The target was a bacterial YdhG-like domain-containing protein.

Target sequence: MLAEIQNYHSTFSLEEQVIAALIYQIISKNLIEAEHKIWHRHPVWFIEGNPIVGYSKQKKGIRLMFWSGADFEEKDLNILGEKFKDASIFYNSYSEINENDIVRWLEKSKKIQWDYKNLVKRKGQLVRL

Starting minibinder: MKLSEMSEAELAEVYEAAKAYYEREADFFGVKLDPEIDAFIAAGKEPKSEAEYRRLIRRYLSHAGYTESILEQ

Co-folded model of the target and the binder:
Amino acid sequence: MLAEIQNYHSTFSLEEQVIAALIYQIISKNLIEAEHKIWHRHPVWFIEGNPIVGYSKQKKGIRLMFWSGADFEEKDLNILGEKFKDASIFYNSYSEINENDIVRWLEKSKKIQWDYKNLVKRKGQLVRL
Amino acid sequence: MKLSEMSEAELAEVYEAAKAYYEREADFFGVKLDPEIDAFIAAGKEPKSEAEYRRLIRRYLSHAGYTESILEQ
Repeated sequence: MLAEIQNYHSTFSLEEQVIAALIYQIISKNLIEAEHKIWHRHPVWFIEGNPIVGYSKQKKGIRLMFWSGADFEEKDLNILGEKFKDASIFYNSYSEINENDIVRWLEKSKKIQWDYKNLVKRKGQLVRL
Repeated sequence: MKLSEMSEAELAEVYEAAKAYYEREADFFGVKLDPEIDAFIAAGKEPKSEAEYRRLIRRYLSHAGYTESILEQ
């Protein structure tokens, strides 16, 4: 785990630290081809420079966010973006995490990608890869 | 196409795309990303020159982890 991500987790409550550590472990194990870093003060994974998945602590809990998740056909990713293809879920306790669901979402995220990397080049047109 | 080669109309389109993405990232993470940008948007301001368009587009791209060279590909 990168030191800056470990520092980010250390600012959370103990339960939130458990949630974040599990999410980090599941993503790292299942997206081995991705690079990850702190991005806008939050952990984010990229495949060839395109953002794929990340998480953040917000007032409603730990938010797991997929940049292209709106097309996964996954009802539990129920926080949808208005202008883009992102989808999210909030976790407030360890028991809410379904690891099999997250693994499935990560596999879909490798195959279903919208080209956020080039969004500005295309003057706001989001293109499916 | 390089920013220096764009017409004002092209700069305006790129600016609106960059601004929309910036606003999405701020919402997505639940945080304020850039106090100068946030103040500019909150004031309802628009760029007044091609130079100001280029400066703000570069700043938006920097928040997305890119340089203006991404526009040339």

All structures and outcomes here were computed rather than measured, so real binding may differ.

The first trial made the edit Leu33→Asn in a binder loop, and predicted affinity fell. Leucine had rested against the target's His40, whereas asparagine found no lasting partner. A small polar amide was probably a poor substitute for a hydrophobic side chain covering the histidine ring. The starting design remained the current lead.

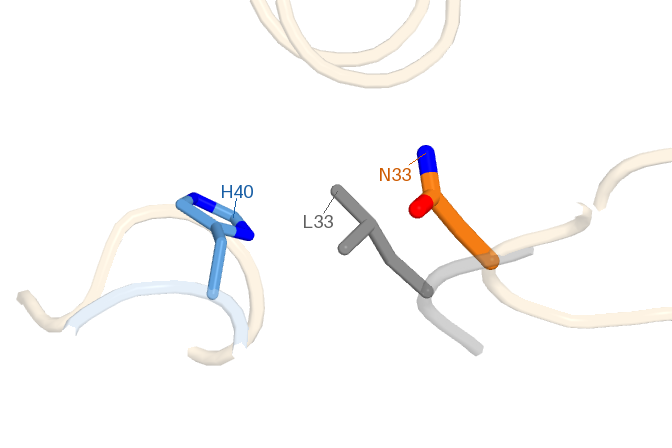
Leu33→Asn beside target His40, with the old side chain in gray, the new one in orange and the target in blue. Throughout, dashed lines are the polar contacts of just the one model drawn; the description keeps to bonds found in a majority of the models.

With Leu33→Phe at the same position, predicted binding was essentially unchanged. Phenylalanine kept the contact with target His40, although binder Gln73 lost a backbone hydrogen bond to target Lys121. The histidine seemed to accept either an aliphatic or an aromatic neighbour. The edit was not kept.

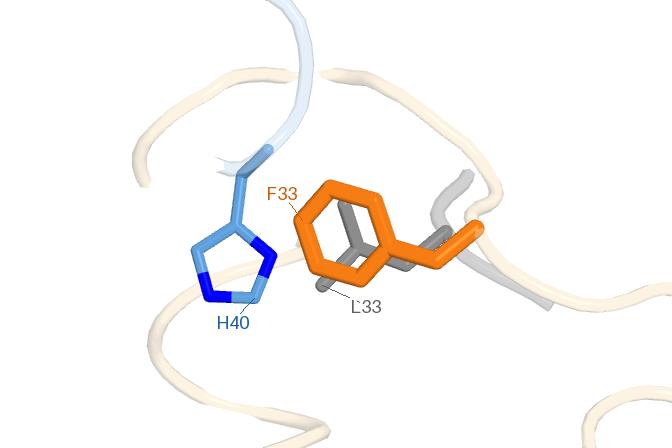
Leu33→Phe beside target His40.

Ser62→Asn, in the binder's third helix, left predicted affinity about level and was set aside. Neither residue engaged the target consistently, which may explain why one small polar side chain served as well as another.

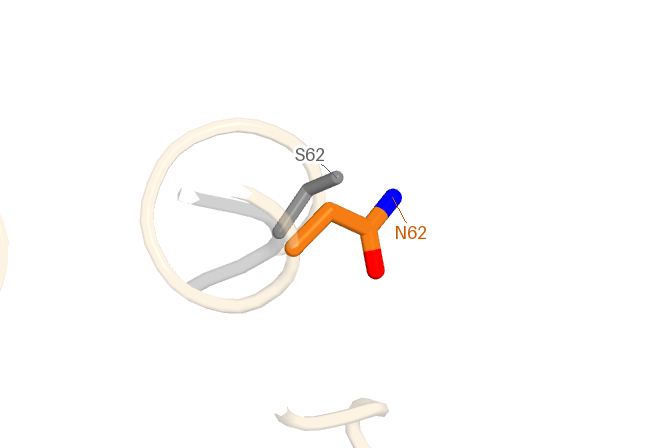
Ser62→Asn, with no target residue near enough to be drawn.

After Ala17→Leu in the first helix, the binder was predicted to bind far more weakly. Alanine had sat against target Lys123, and with leucine the binder could no longer be placed reliably on the target. The likeliest reading was that this spot had room for a methyl group and little more, though the uncertain structure could not confirm a clash. Alanine stayed.

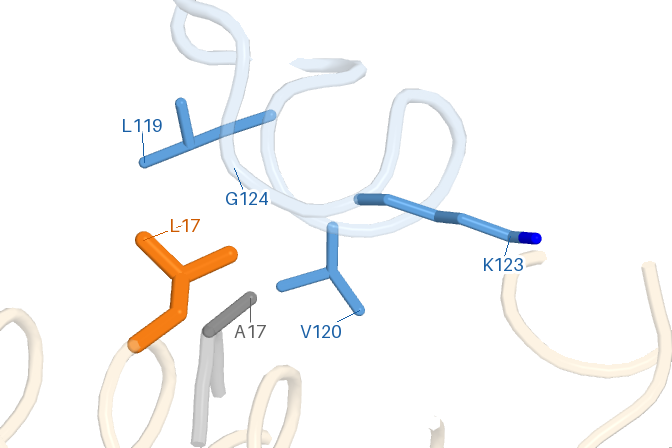
Ala17→Leu with target Leu119, Val120, Lys123 and Gly124.

Ala64→Leu, in the third helix, raised predicted affinity. Alanine had grazed the target's Trp39 and His40, while leucine lay lightly against Trp39 and Val120. The longer side chain may have filled space between two hydrophobic residues, though such faint contacts offered only a partial explanation. This design became the current lead.

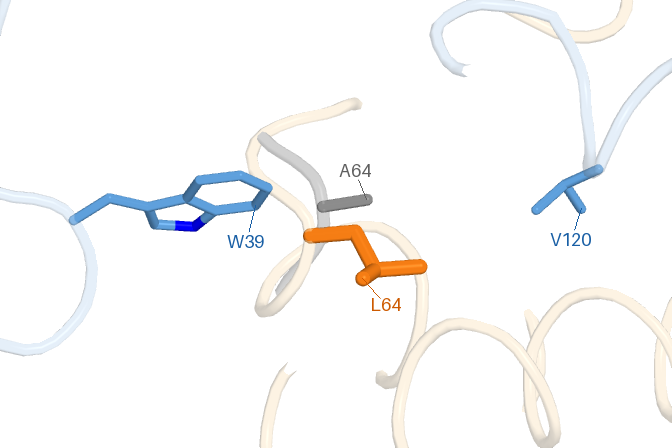
Ala64→Leu with target Trp39 and Val120.

The charge reversal Arg24→Glu, in the first helix, made little difference to predicted binding. Arginine had lain against target Phe84 and formed a salt bridge with target Asp86. Glutamate still met Phe84 but placed a negative charge near Asp86. The salt bridge therefore appeared to contribute little, as is common for ion pairs exposed to water. The current lead kept arginine.

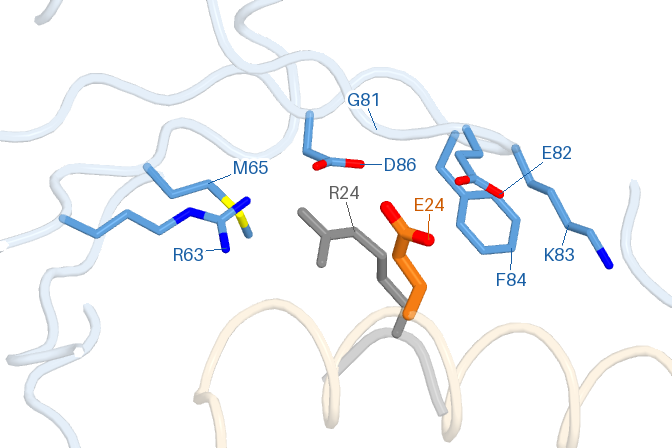
Arg24→Glu among target residues including Arg63, Phe84 and Asp86.

Glu68→Asp shortened a side chain in the fourth helix, and the design was predicted to bind more weakly. Neither acid had a stable contact with the target, so nothing local explained the result. Farther away, binder Glu13 and Ala17 parted from target Lys123, while Ala17 met target Gly124 and binder Ala20 and Tyr21 met target Phe84. The edit was dropped.

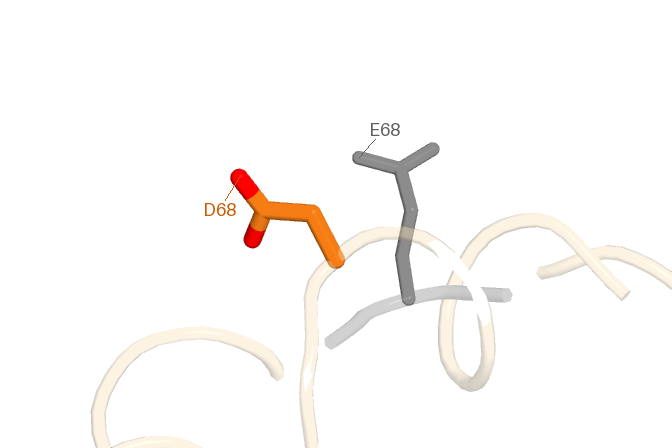
Glu68→Asp, with no target residue within drawing distance.

Leu64→Thr lowered predicted affinity. Threonine made backbone hydrogen bonds with target Trp39 and His40, but lacked leucine's light contact with target Val120. Hydrophobic reach apparently mattered more here than added hydrogen bonds, which must repay the cost of stripping water from polar groups. Leu64 was retained.

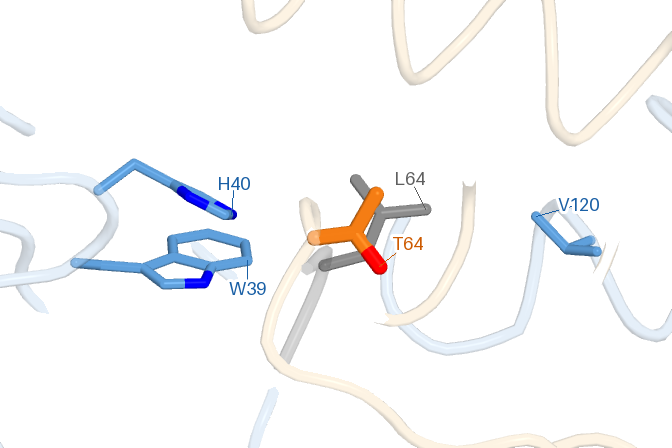
Leu64→Thr with target Trp39, His40 and Val120.

When Ile70→Gly removed a side chain from the fourth helix, predicted binding weakened. Isoleucine had brushed the target's Lys117 and Lys121, and glycine reached only Lys121. Binder Glu13 and Ala17 also lost their hold on target Lys123. Besides offering less surface, glycine may have loosened the helix through its flexible backbone. The current lead stood.

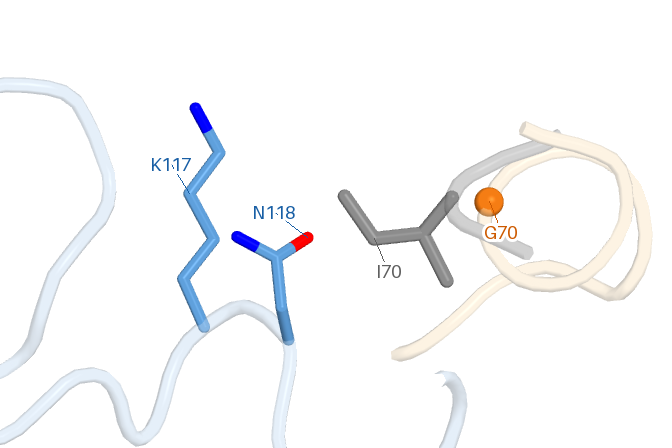
Ile70→Gly with target Lys117 and Asn118.

The Phe28→Ile variant, edited in the first helix, was predicted to bind about as tightly as the current lead. The phenyl ring had spread across target Gly54, Tyr55, Arg63, Met65 and Trp67. Isoleucine leaned on Met65 alone, with backbone hydrogen bonds to target Gln58 and Arg63. A smaller hydrophobic residue thus seemed sufficient, but it brought no advantage and was not adopted.

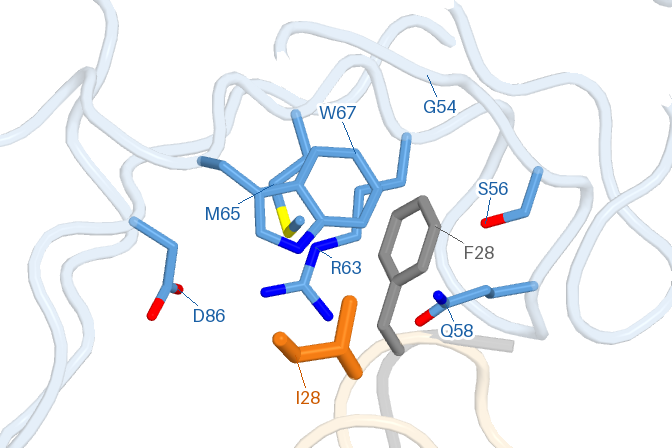
Phe28→Ile among target residues including Gln58, Arg63, Met65 and Trp67.

With Leu71→Met in the fourth helix, predicted affinity dropped. Leucine had nestled against the target's Val120 and Lys121, and methionine held on to neither. Binder Glu13 and Ala17 again came away from target Lys123. Since both side chains are hydrophobic, leucine's branched, less flexible shape was probably what suited the site, and it stayed.

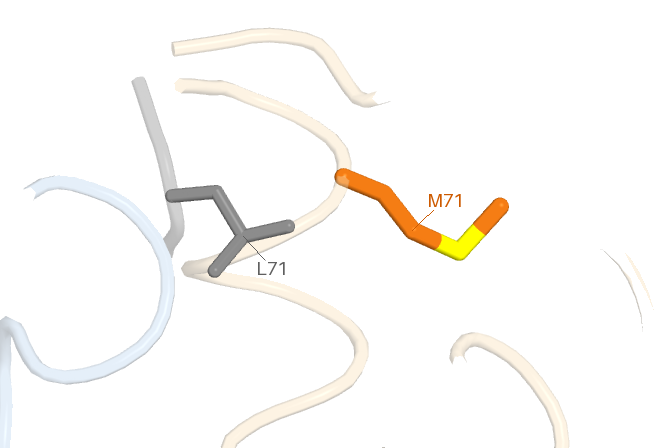
Leu71→Met, with the old binder overlaid on the new pose and no target residue near enough to be drawn.

Phe28→Gln gave a design predicted to bind more weakly, and it was discarded. Glutamine lay along target Arg63 and Met65 and made backbone hydrogen bonds to target Gln58 and Arg63, but lost the ring's contact with Trp67. Isoleucine had lost that contact too without penalty, so the likelier cost was placing a polar amide against the nonpolar Met65.

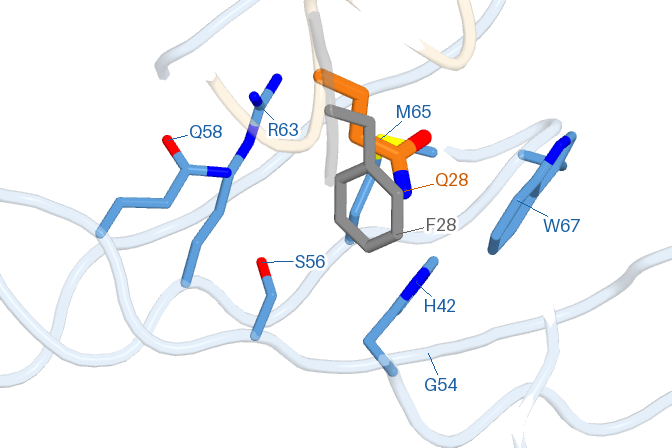
Phe28→Gln among target residues including Gln58, Arg63, Met65 and Trp67.

The next trial tested Leu71→Lys, and predicted affinity fell. Lysine did not maintain leucine's contacts with target Val120 and Lys121, and binder Ala18 also separated from Val120. A positive charge near Lys121 may have been unwelcome, but the methionine result suggested that losing leucine's fit was enough. Leu71 remained.

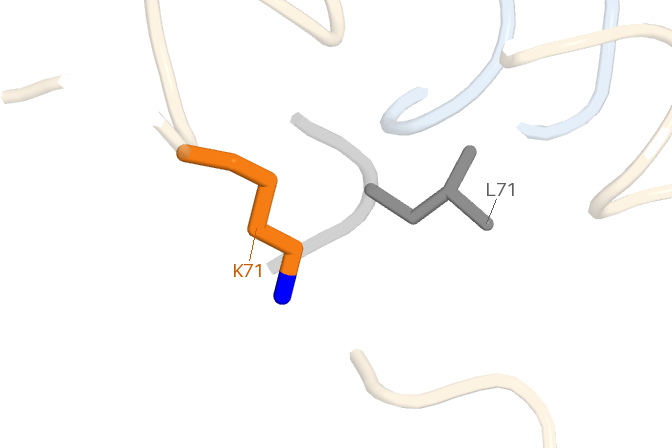
Leu71→Lys, with the old binder superimposed on the new pose and no target residue within drawing distance.

Gly65→Leu, in the loop after the third helix, weakened predicted binding. Glycine had only skimmed target Trp39. Leucine pressed against it, but the binder shifted position, and its Glu13 and Ala17 left target Lys123. The loop may have needed glycine's small size or its freedom to turn, so that a fuller local contact came at the expense of the overall fit. The edit was rejected.

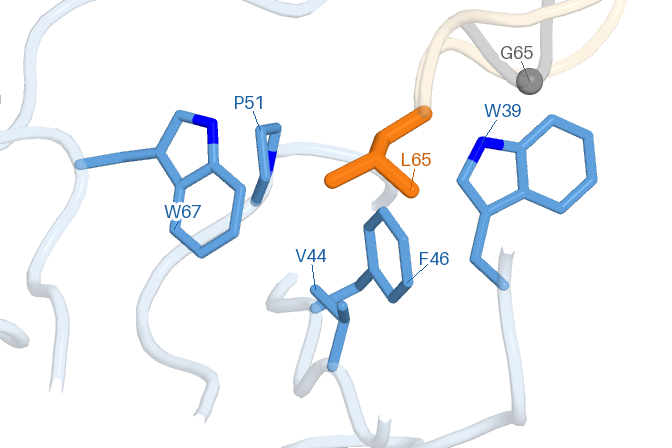
Gly65→Leu, with the old binder overlaid on the new pose beside target Trp39, Val44, Phe46, Pro51 and Trp67.

With Tyr66→Ile in the same loop, the binder was predicted to bind more tightly. Tyrosine had made glancing contact with target Tyr116 and Lys117, whereas isoleucine just reached target Val120. Elsewhere, binder Tyr21 gained a hydrogen bond to target Trp67, and binder Asp27 a backbone hydrogen bond to target Gln58. A compact hydrophobic residue may have let the binder settle better as a whole. The edit joined Leu64 in the current lead.

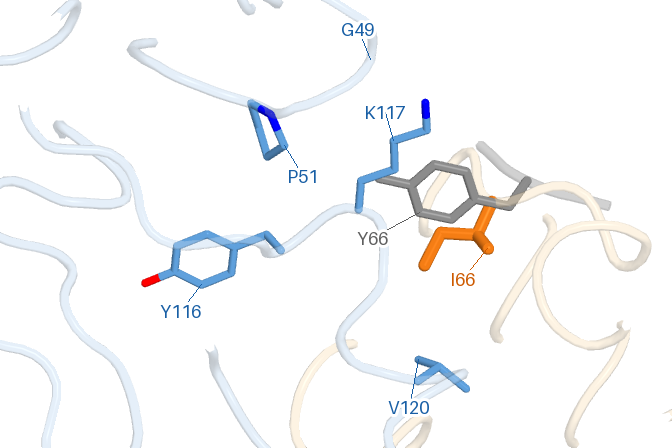
Tyr66→Ile with target Gly49, Pro51, Tyr116, Lys117 and Val120.

After Glu13→Ala in the first helix, predicted affinity held steady. Alanine still touched target Lys123 but could not form glutamate's salt bridge with it, which suggested that this charge pair was dispensable. The edit was not carried forward.

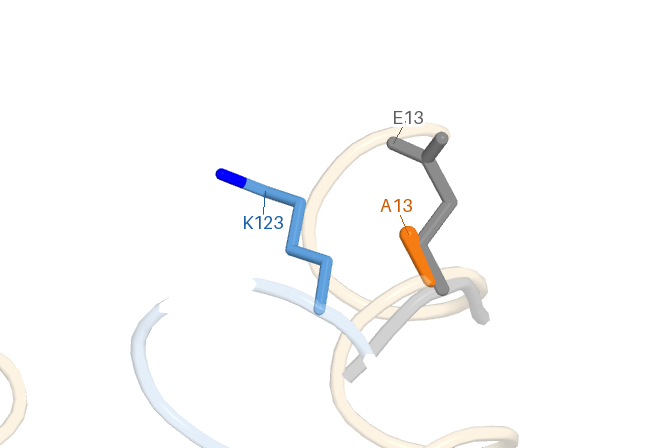
Glu13→Ala beside target Lys123.

Arg24→Phe was tried next, and predicted affinity rose. Arginine had paired with target Asp86 and touched Phe84, but it also sat near the positive charge of target Arg63. Phenylalanine gave up the salt bridge and lay against the target's Trp67, Phe84 and Asp86. Binder Phe28 and Phe29 gained backbone hydrogen bonds, while those hydrogen bonds recently acquired by Tyr21 and Asp27 disappeared. Because glutamate had removed the positive charge without benefit, the gain probably came from fitting a ring among aromatic neighbours. The edit was kept.

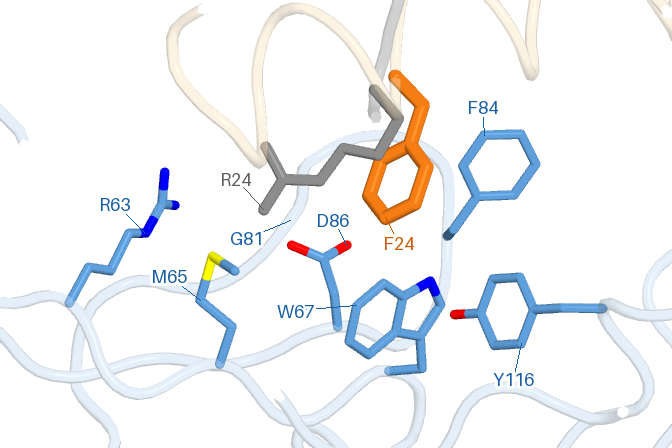
Arg24→Phe among target residues including Arg63, Trp67, Phe84 and Asp86.

The best design overall combined Ala64→Leu, Tyr66→Ile and Arg24→Phe. It was predicted to bind far more tightly than the start, with a confidently modelled interface.

Final sequence: MKLSEMSEAELAEVYEAAKAYYEFEADFFGVKLDPEIDAFIAAGKEPKSEAEYRRLIRRYLSHLGITESILEQ

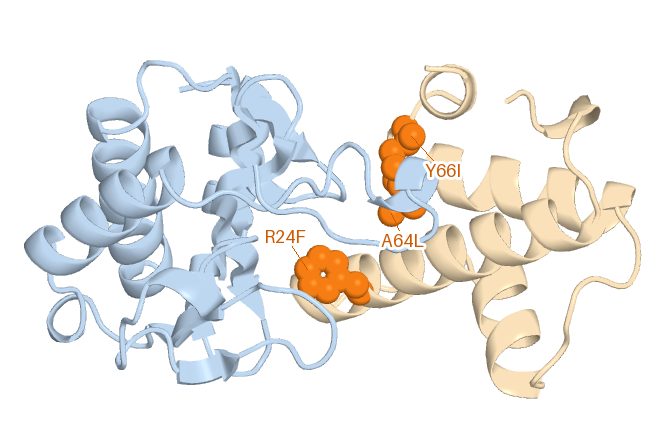
The final complex, with the target in pale blue, the binder in pale orange and the side chains that differ from the start as orange spheres.

The predictions favored well-fitted hydrophobic side chains on two parts of this target. Around the target's Met65, Trp67 and Phe84, the binder did best with an aromatic ring at position 24 and a nonpolar residue at 28. Binder Phe29, never varied, spanned target Trp39, Val44 and Trp67, while position 33 could cover target His40 with leucine or phenylalanine. Along the target stretch from Lys117 to Lys123, the preferred binder residues were a small alanine at 17, leucine at 64 and 71, and isoleucine at 66 and 70.

Salt bridges from binder positions 13 and 24 appeared to add little. The predictions argued against bulk at 17 or 65, polar replacements at 28, 33 or 64, glycine at 70, long flexible side chains at 71 and, for reasons the contacts left unclear, shortening Glu68.